Changing a nanobody at its interface with a KaiC-like protein

The starting design is a nanobody of 113 residues that sits against an archaeal KaiC-like domain-containing protein, mainly through its CDR2 and CDR3 loops. All structures here are computer models, and the effects on binding are predicted from them, not measured. Residues are numbered sequentially along each chain, not by an antibody scheme.

Target: MDLIEEVKNKQIVLVVLPKTQYTNKLIEVVKAVDVVSNKVCYVCLNKPYNSIIDNLKANNLDLDKYFFIDVLTSTVKTPEPTDNCEFVQSPSALTDISLAFTKAVQEMNCNNVLFDAISTLTIYQDIGEIIKFTQNLMTKARVSGVKSVYIALKEDSDELVKDLTMFVDGVVELG

Starting design: QVQLQESGGGLVQPGGSLRLSCAASGTDSGLYNAGWYRQAPGKERELVASISLLIGPDYAESVEGRFTISRDNVKNTLYLQMNSLKPEDTAMYYCRDDFDNSWGQGTQVTVSS

This is the structural model for those sequences.
Amino acid sequence: MDLIEEVKNKQIVLVVLPKTQYTNKLIEVVKAVDVVSNKVCYVCLNKPYNSIIDNLKANNLDLDKYFFIDVLTSTVKTPEPTDNCEFVQSPSALTDISLAFTKAVQEMNCNNVLFDAISTLTIYQDIGEIIKFTQNLMTKARVSGVKSVYIALKEDSDELVKDLTMFVDGVVELG
Amino acid sequence: QVQLQESGGGLVQPGGSLRLSCAASGTDSGLYNAGWYRQAPGKERELVASISLLIGPDYAESVEGRFTISRDNVKNTLYLQMNSLKPEDTAMYYCRDDFDNSWGQGTQVTVSS
Repeated sequence: MDLIEEVKNKQIVLVVLPKTQYTNKLIEVVKAVDVVSNKVCYVCLNKPYNSIIDNLKANNLDLDKYFFIDVLTSTVKTPEPTDNCEFVQSPSALTDISLAFTKAVQEMNCNNVLFDAISTLTIYQDIGEIIKFTQNLMTKARVSGVKSVYIALKEDSDELVKDLTMFVDGVVELG
Repeated sequence: QVQLQESGGGLVQPGGSLRLSCAASGTDSGLYNAGWYRQAPGKERELVASISLLIGPDYAESVEGRFTISRDNVKNTLYLQMNSLKPEDTAMYYCRDDFDNSWGQGTQVTVSS
């Protein structure tokens, strides 16, 4: 399965990658999303904004092409305001994440949304709630004509991956 | 504020080993989400090894199998065990808490015969 072709041709893609190769495979996914997108919303679910922008810079990606949703930084400190990042109070604040998603699509003109990684929400919320939440976001993306890419880990609960697989347009397994 | 002190660098021959340490002090971090980065002359700083509560240890492809990141909860110290060192591992090495906006001075690792 060609990652770039799936992200280019499918509206909603689930990418499953191995936990032990996460850093290596993550950048492959980001580059594929970048090349097919005008403006990317990067949802920071595992590593915070500061870590993500360092990784993007190290890989010569243009930060001006990105808007970020960070659900982690506010759990440990008050973030410094930035024009390119929406800081959500916690990963358990699903309503606030949904509002930030809407801002990214409608106000920031993002045409692709990358969730890195949806698996991390299962630590803070029941799997049933995560599945319902992601289905609602997928509906919003389809109505808006916006692409989205969801990263999950091979080692995650079979329930999460199985249920998400039923609702996406394509699945890519890396590694 | 978090203050980080990297140590353990030095000159080593190819095939050798070094163990880097990063001691954290302050109220904002315990290095639970953190990483080791390196910067060789004329290159961008790159992530070498990463640890997080949610995903655990993972590594850049160039060091996988040779380097091991770990954390001592009691000492609040992040480690990078570097084995089978190669000349291309020569760089200034930095630790960083994922939530921090700043970099320390780092510790130099030089691999040469």

In CDR2, S50 and S52 hydrogen bond to target K47 and N46, respectively. Binder L54 rests on target T120 and I123, while binder I55 and D58 lie against target Y22. In CDR3, R96 forms a salt bridge with target D54, binder D98 forms another with target K47, and binder F99 covers a largely nonpolar patch. Each step is compared with the reference, meaning the best design so far.

Step 1 is G56D, in CDR2. As a result of this change, predicted affinity falls sharply. The glycine has no steady contact with the target, and the aspartate variant cannot be placed reliably. Lost contacts do not explain this, but the loop may need glycine's flexibility or small size.

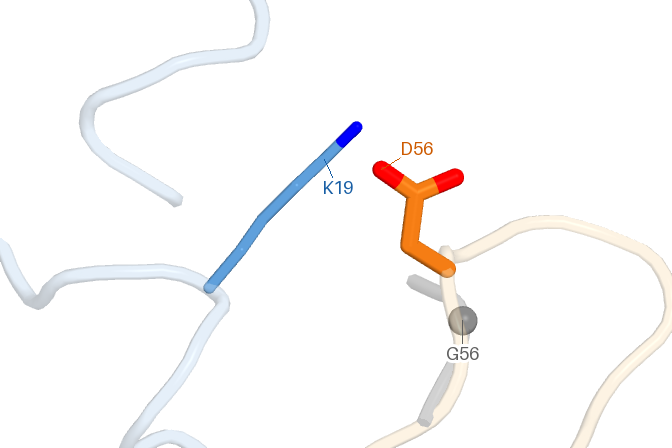
G56D near target K19, with the old side chain in gray, the new one in orange and the target in blue. Only one of the repeated predictions is pictured each time, with dashes for its possible hydrogen bonds; some don't hold up in repeat predictions, and the text doesn't count them.

Step 2 is F99Y, in CDR3. Incorporating it leaves predicted affinity about the same. Both rings lie on target P48, L72, T73 and V76, and both backbones bond to target K77. The tyrosine adds a backbone hydrogen bond to target N50 without evident benefit. The patch seems to tolerate the hydroxyl, and the reference is unchanged.

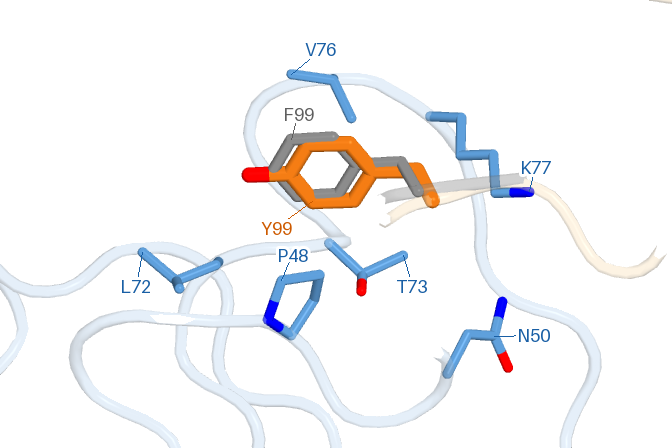
F99Y with target P48, N50, L72, T73, V76 and K77.

Step 3 pairs G56D with D98E. The predicted effect on binding is strongly detrimental. Binder D98 pairs with target K47 and touches P48 and S51, but the variant finds no dependable position. Since G56D alone does similar damage, we learn little about the glutamate.

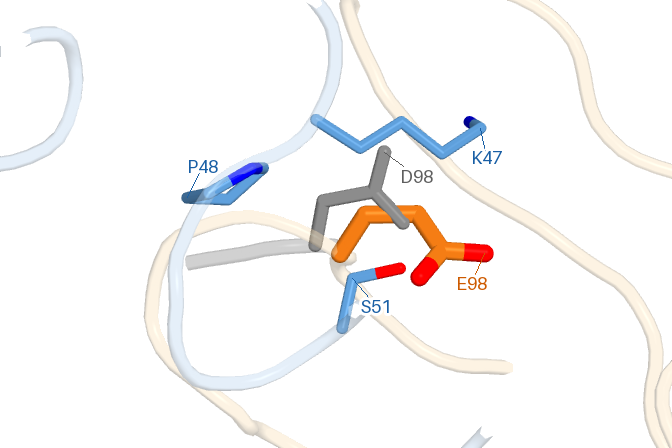
D98E, overlaid on the reference pose, with target K47, P48 and S51.

Step 4 makes two CDR3 changes. With R96K and F99A, modelled binding comes out far weaker, and no clear arrangement emerges. Alanine removes the ring covering target P48, L72 and V76, and lysine may not reproduce arginine's pairing with target D54. Either could be responsible.

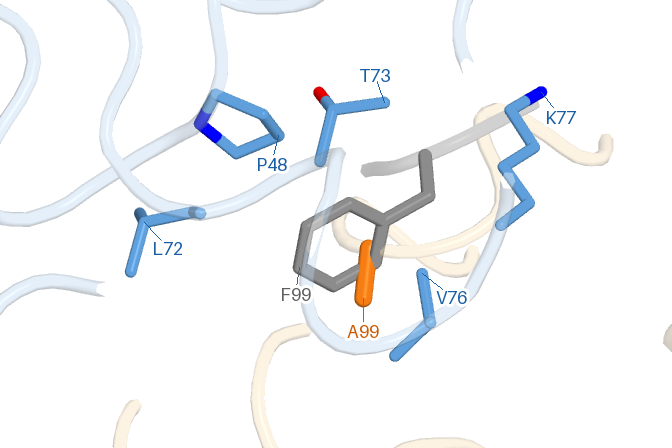
F99A with target P48, L72, T73, V76 and K77.

Step 5 returns to CDR2. If we introduce S50D and D58L, we see much looser predicted binding. In the reference, these positions hydrogen bond to target K47 and T23, respectively, whereas the variant's placement is uncertain. A leucine side chain cannot make such bonds, and aspartate may fit poorly even beside a lysine, but the two effects cannot be separated.

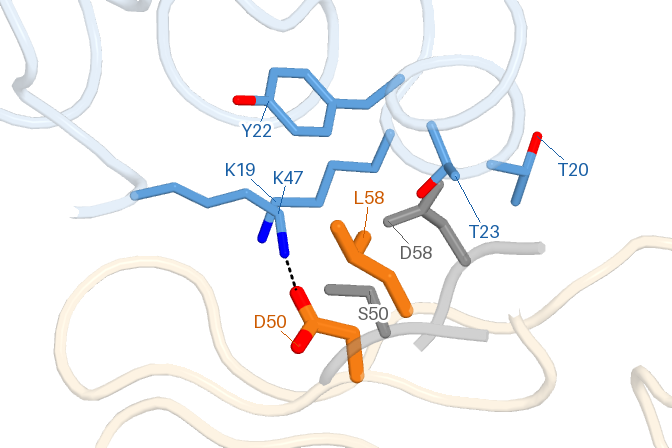
S50D and D58L with target K19, T20, Y22, T23 and K47.

Step 6 combines D98E and F99M. As a result, predicted affinity increases. E98 hydrogen bonds to target S51, though in this model it lacks the aspartate's salt bridge and packing. Binder M99 keeps target P48, L72 and V76 but leaves T73. The backbone bond to target K77 passes to binder D100, and binder N101 now rests against target N50 instead of bonding to it. Flexible methionine may let the loop settle better, although neither change is isolated. This becomes the reference.

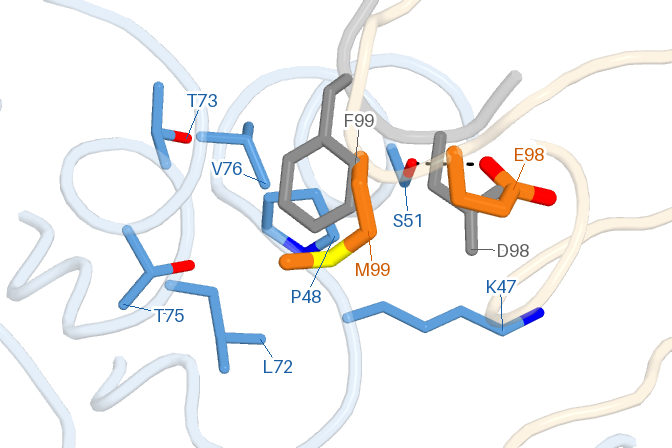
D98E and F99M with target K47, P48, S51, L72 and V76.

Step 7 shortens two CDR2 side chains. Incorporating I55V and D58S boosts predicted affinity. V55 stays on target Y22 and trades N46 and L153 for K19. Binder S58 keeps the aspartate's bonds to target T23 and adds bonds to the backbone of K19, T20 and Y22. Elsewhere, binder S50 bonds to target T23, and binder E98 meets target P48. Smaller residues plausibly fit closer to this stretch of backbone, and both are carried forward.

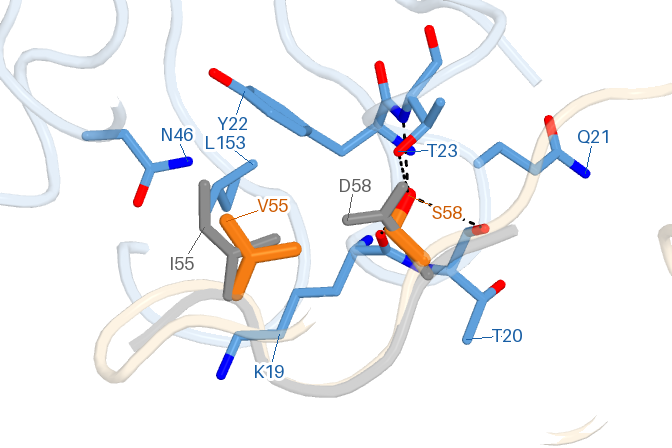
I55V and D58S with target K19, T20, Y22, T23, N46 and L153.

Step 8 brings in S58R and Y59K. Their effect on modelled binding is severely unfavorable. The reference has the serine's network and a backbone bond from binder Y59 to target T20, while the variant has no reliable fit. Arginine may be too large for the serine's place, and two new positive charges may repel target K19.

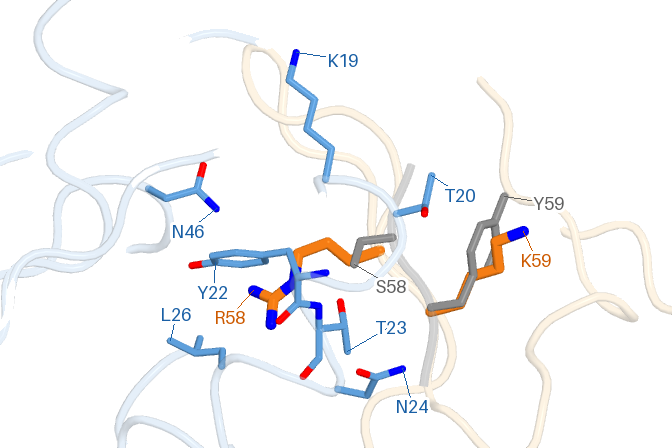
S58R and Y59K, overlaid on the reference pose, with target K19, T20, Y22, T23 and N24.

Step 9 puts two aromatic rings in CDR2. With S50F and P57F, predicted binding comes out about equal to the reference. F50 exchanges a hydrogen bond to target T23 for packing against Y22 and K47. Binder F57, like the proline, only grazes target K19 and T20. Binder L54 gains target N46, but binder L53, R96 and M99 lose contacts with target I123, N50 and P48, respectively. Gains and losses appear to cancel, and neither change is kept.

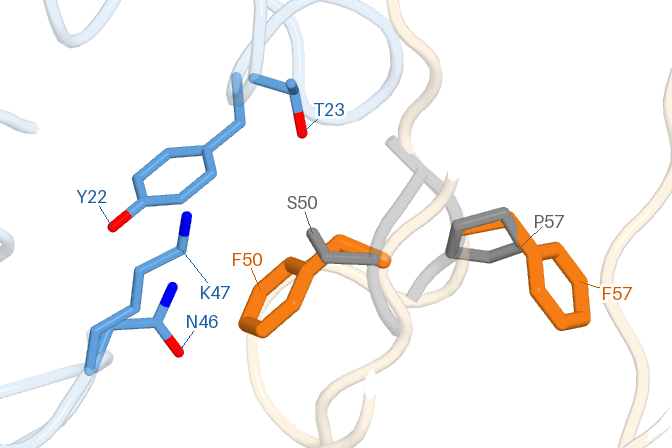
S50F and P57F with target Y22, T23, N46 and K47.

Step 10 concerns CDR3. If we introduce R96Y and E98A, we see far looser binding in the prediction. In the current reference, R96 pairs with target D54 and contacts N50 and S51, while binder E98 pairs with target K47 and contacts P48 and S51. The variant cannot be positioned with confidence, plausibly because neither salt bridge can form.

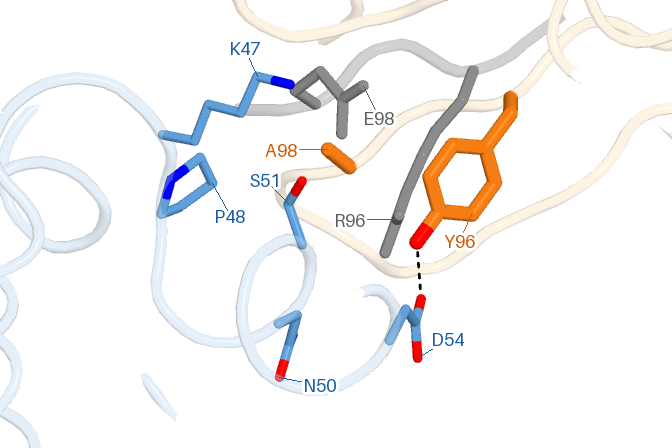
R96Y and E98A with target K47, P48, N50, S51 and D54.

Step 11 is Y59Q, in CDR2. As a result of this single change, computed affinity rises. The tyrosine's backbone bond to target T20 goes, and glutamine only brushes T20, T23 and N24, so its own contacts do not explain the gain. Elsewhere, binder N33 packs against target K47, and the backbones of binder A34 and I51 bond to that lysine, while binder S50, L53 and S58 give up contacts. Removing the ring may let the nanobody shift toward target K47. Q59 joins the reference.

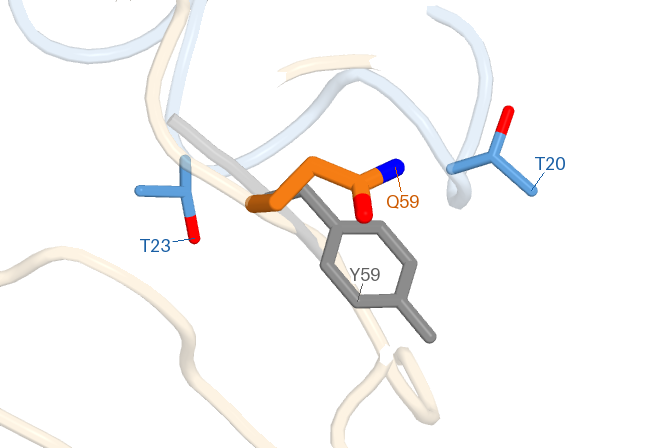
Y59Q with target T20 and T23.

Step 12 involves both loops. Incorporating V55E and R96Y greatly reduces predicted affinity and leaves the placement unresolved. Glutamate puts a charge where valine lies against target K19 and Y22, and tyrosine cannot form the salt bridge to target D54. Both variants containing R96Y fare badly, though neither tests it alone.

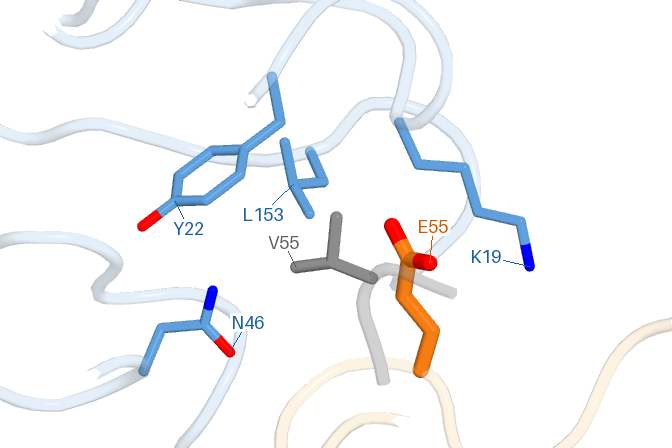
V55E with target K19, Y22, N46 and L153.

Step 13 pairs P57K with E98Q. The computed effect on binding is very harmful, and no trustworthy complex results. The proline only skims target K19 and T20, but a lysine there could repel K19. Glutamine keeps roughly the shape of binder E98 without the charge that pairs with target K47. Either change could account for the loss.

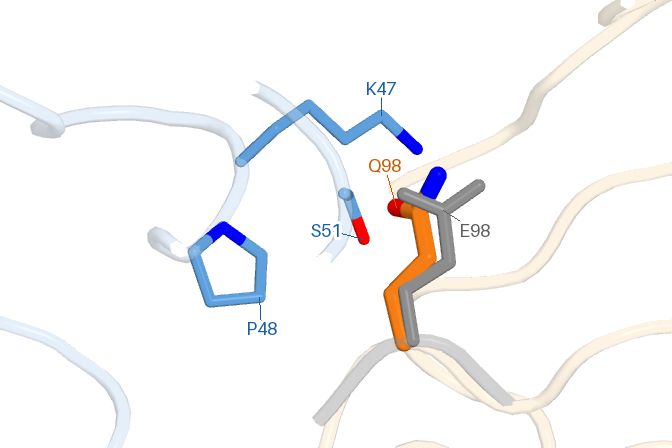
E98Q, overlaid on the reference pose, with target K47, P48 and S51.

Step 14 enlarges two CDR2 residues. With L54F and P57Y, predicted binding comes out weaker than for the reference. F54 keeps leucine's backbone bond to target K19 and its packing on S119, T120, I123 and L153, and also reaches D156. Binder position 57 still hardly meets the target. The contacts offer no clear cause, and they show that touching more residues need not help.

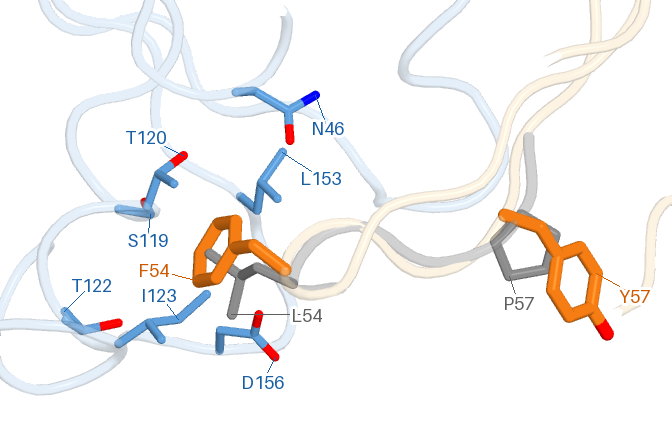
L54F and P57Y with target S119, T120, I123, L153 and D156.

Step 15 exchanges polar residues in both loops. If we introduce S58T and N101S, we see looser modelled binding. T58 still touches target T20 and bonds to the T23 side chain, but loses Y22 and the T23 backbone. Binder S101 hydrogen bonds to target N50 where asparagine packs, and the bonds from binder A34 to target K47 and binder R96 to target N50 disappear. Threonine's extra methyl may crowd its site, although N101S could also contribute.

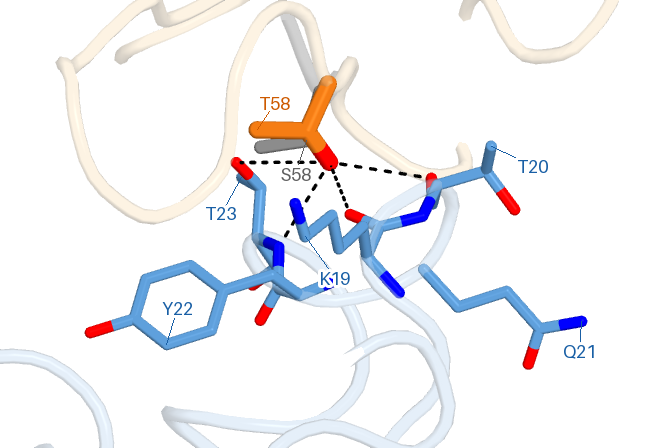
S58T with target K19, T20, Q21, Y22 and T23.

The best design overall is that of step 11, carrying I55V, D58S, Y59Q, D98E and F99M. It is predicted to bind far better than the start, and its interface is modelled with confidence.

Final design: QVQLQESGGGLVQPGGSLRLSCAASGTDSGLYNAGWYRQAPGKERELVASISLLVGPSQAESVEGRFTISRDNVKNTLYLQMNSLKPEDTAMYYCRDEMDNSWGQGTQVTVSS

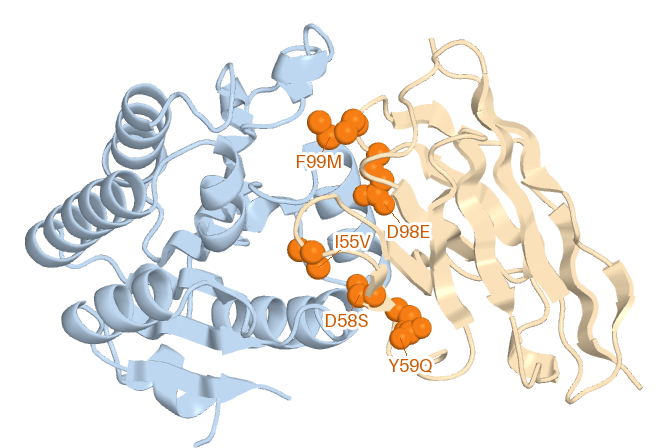
The final complex, with the target in pale blue, the binder in pale orange and side chains that differ from the start as orange spheres.

In CDR3, the predictions favor complementary charges beside a nonpolar side chain: arginine at binder position 96 for target D54, an acid at binder 98 for target K47, and a sizeable residue at binder 99 for target P48, L72 and V76. Glutamate with methionine is the best pairing tried at 98 and 99. Target K47 is a hub, also held by binder N33, A34, S50 and I51.

In CDR2, they favor leucine at 54 for the patch around target I123, valine at 55 against target Y22, and a small hydrogen-bonding serine at 58 beside target T23. They also favor glycine at binder 56 and glutamine over tyrosine at binder 59, though neither makes much contact. They disfavor aspartate at binder 56 and, on the evidence of paired changes only, removing the CDR3 charges, cutting 99 to alanine, enlarging 54 or 58, or adding charges along binder positions 55 to 59.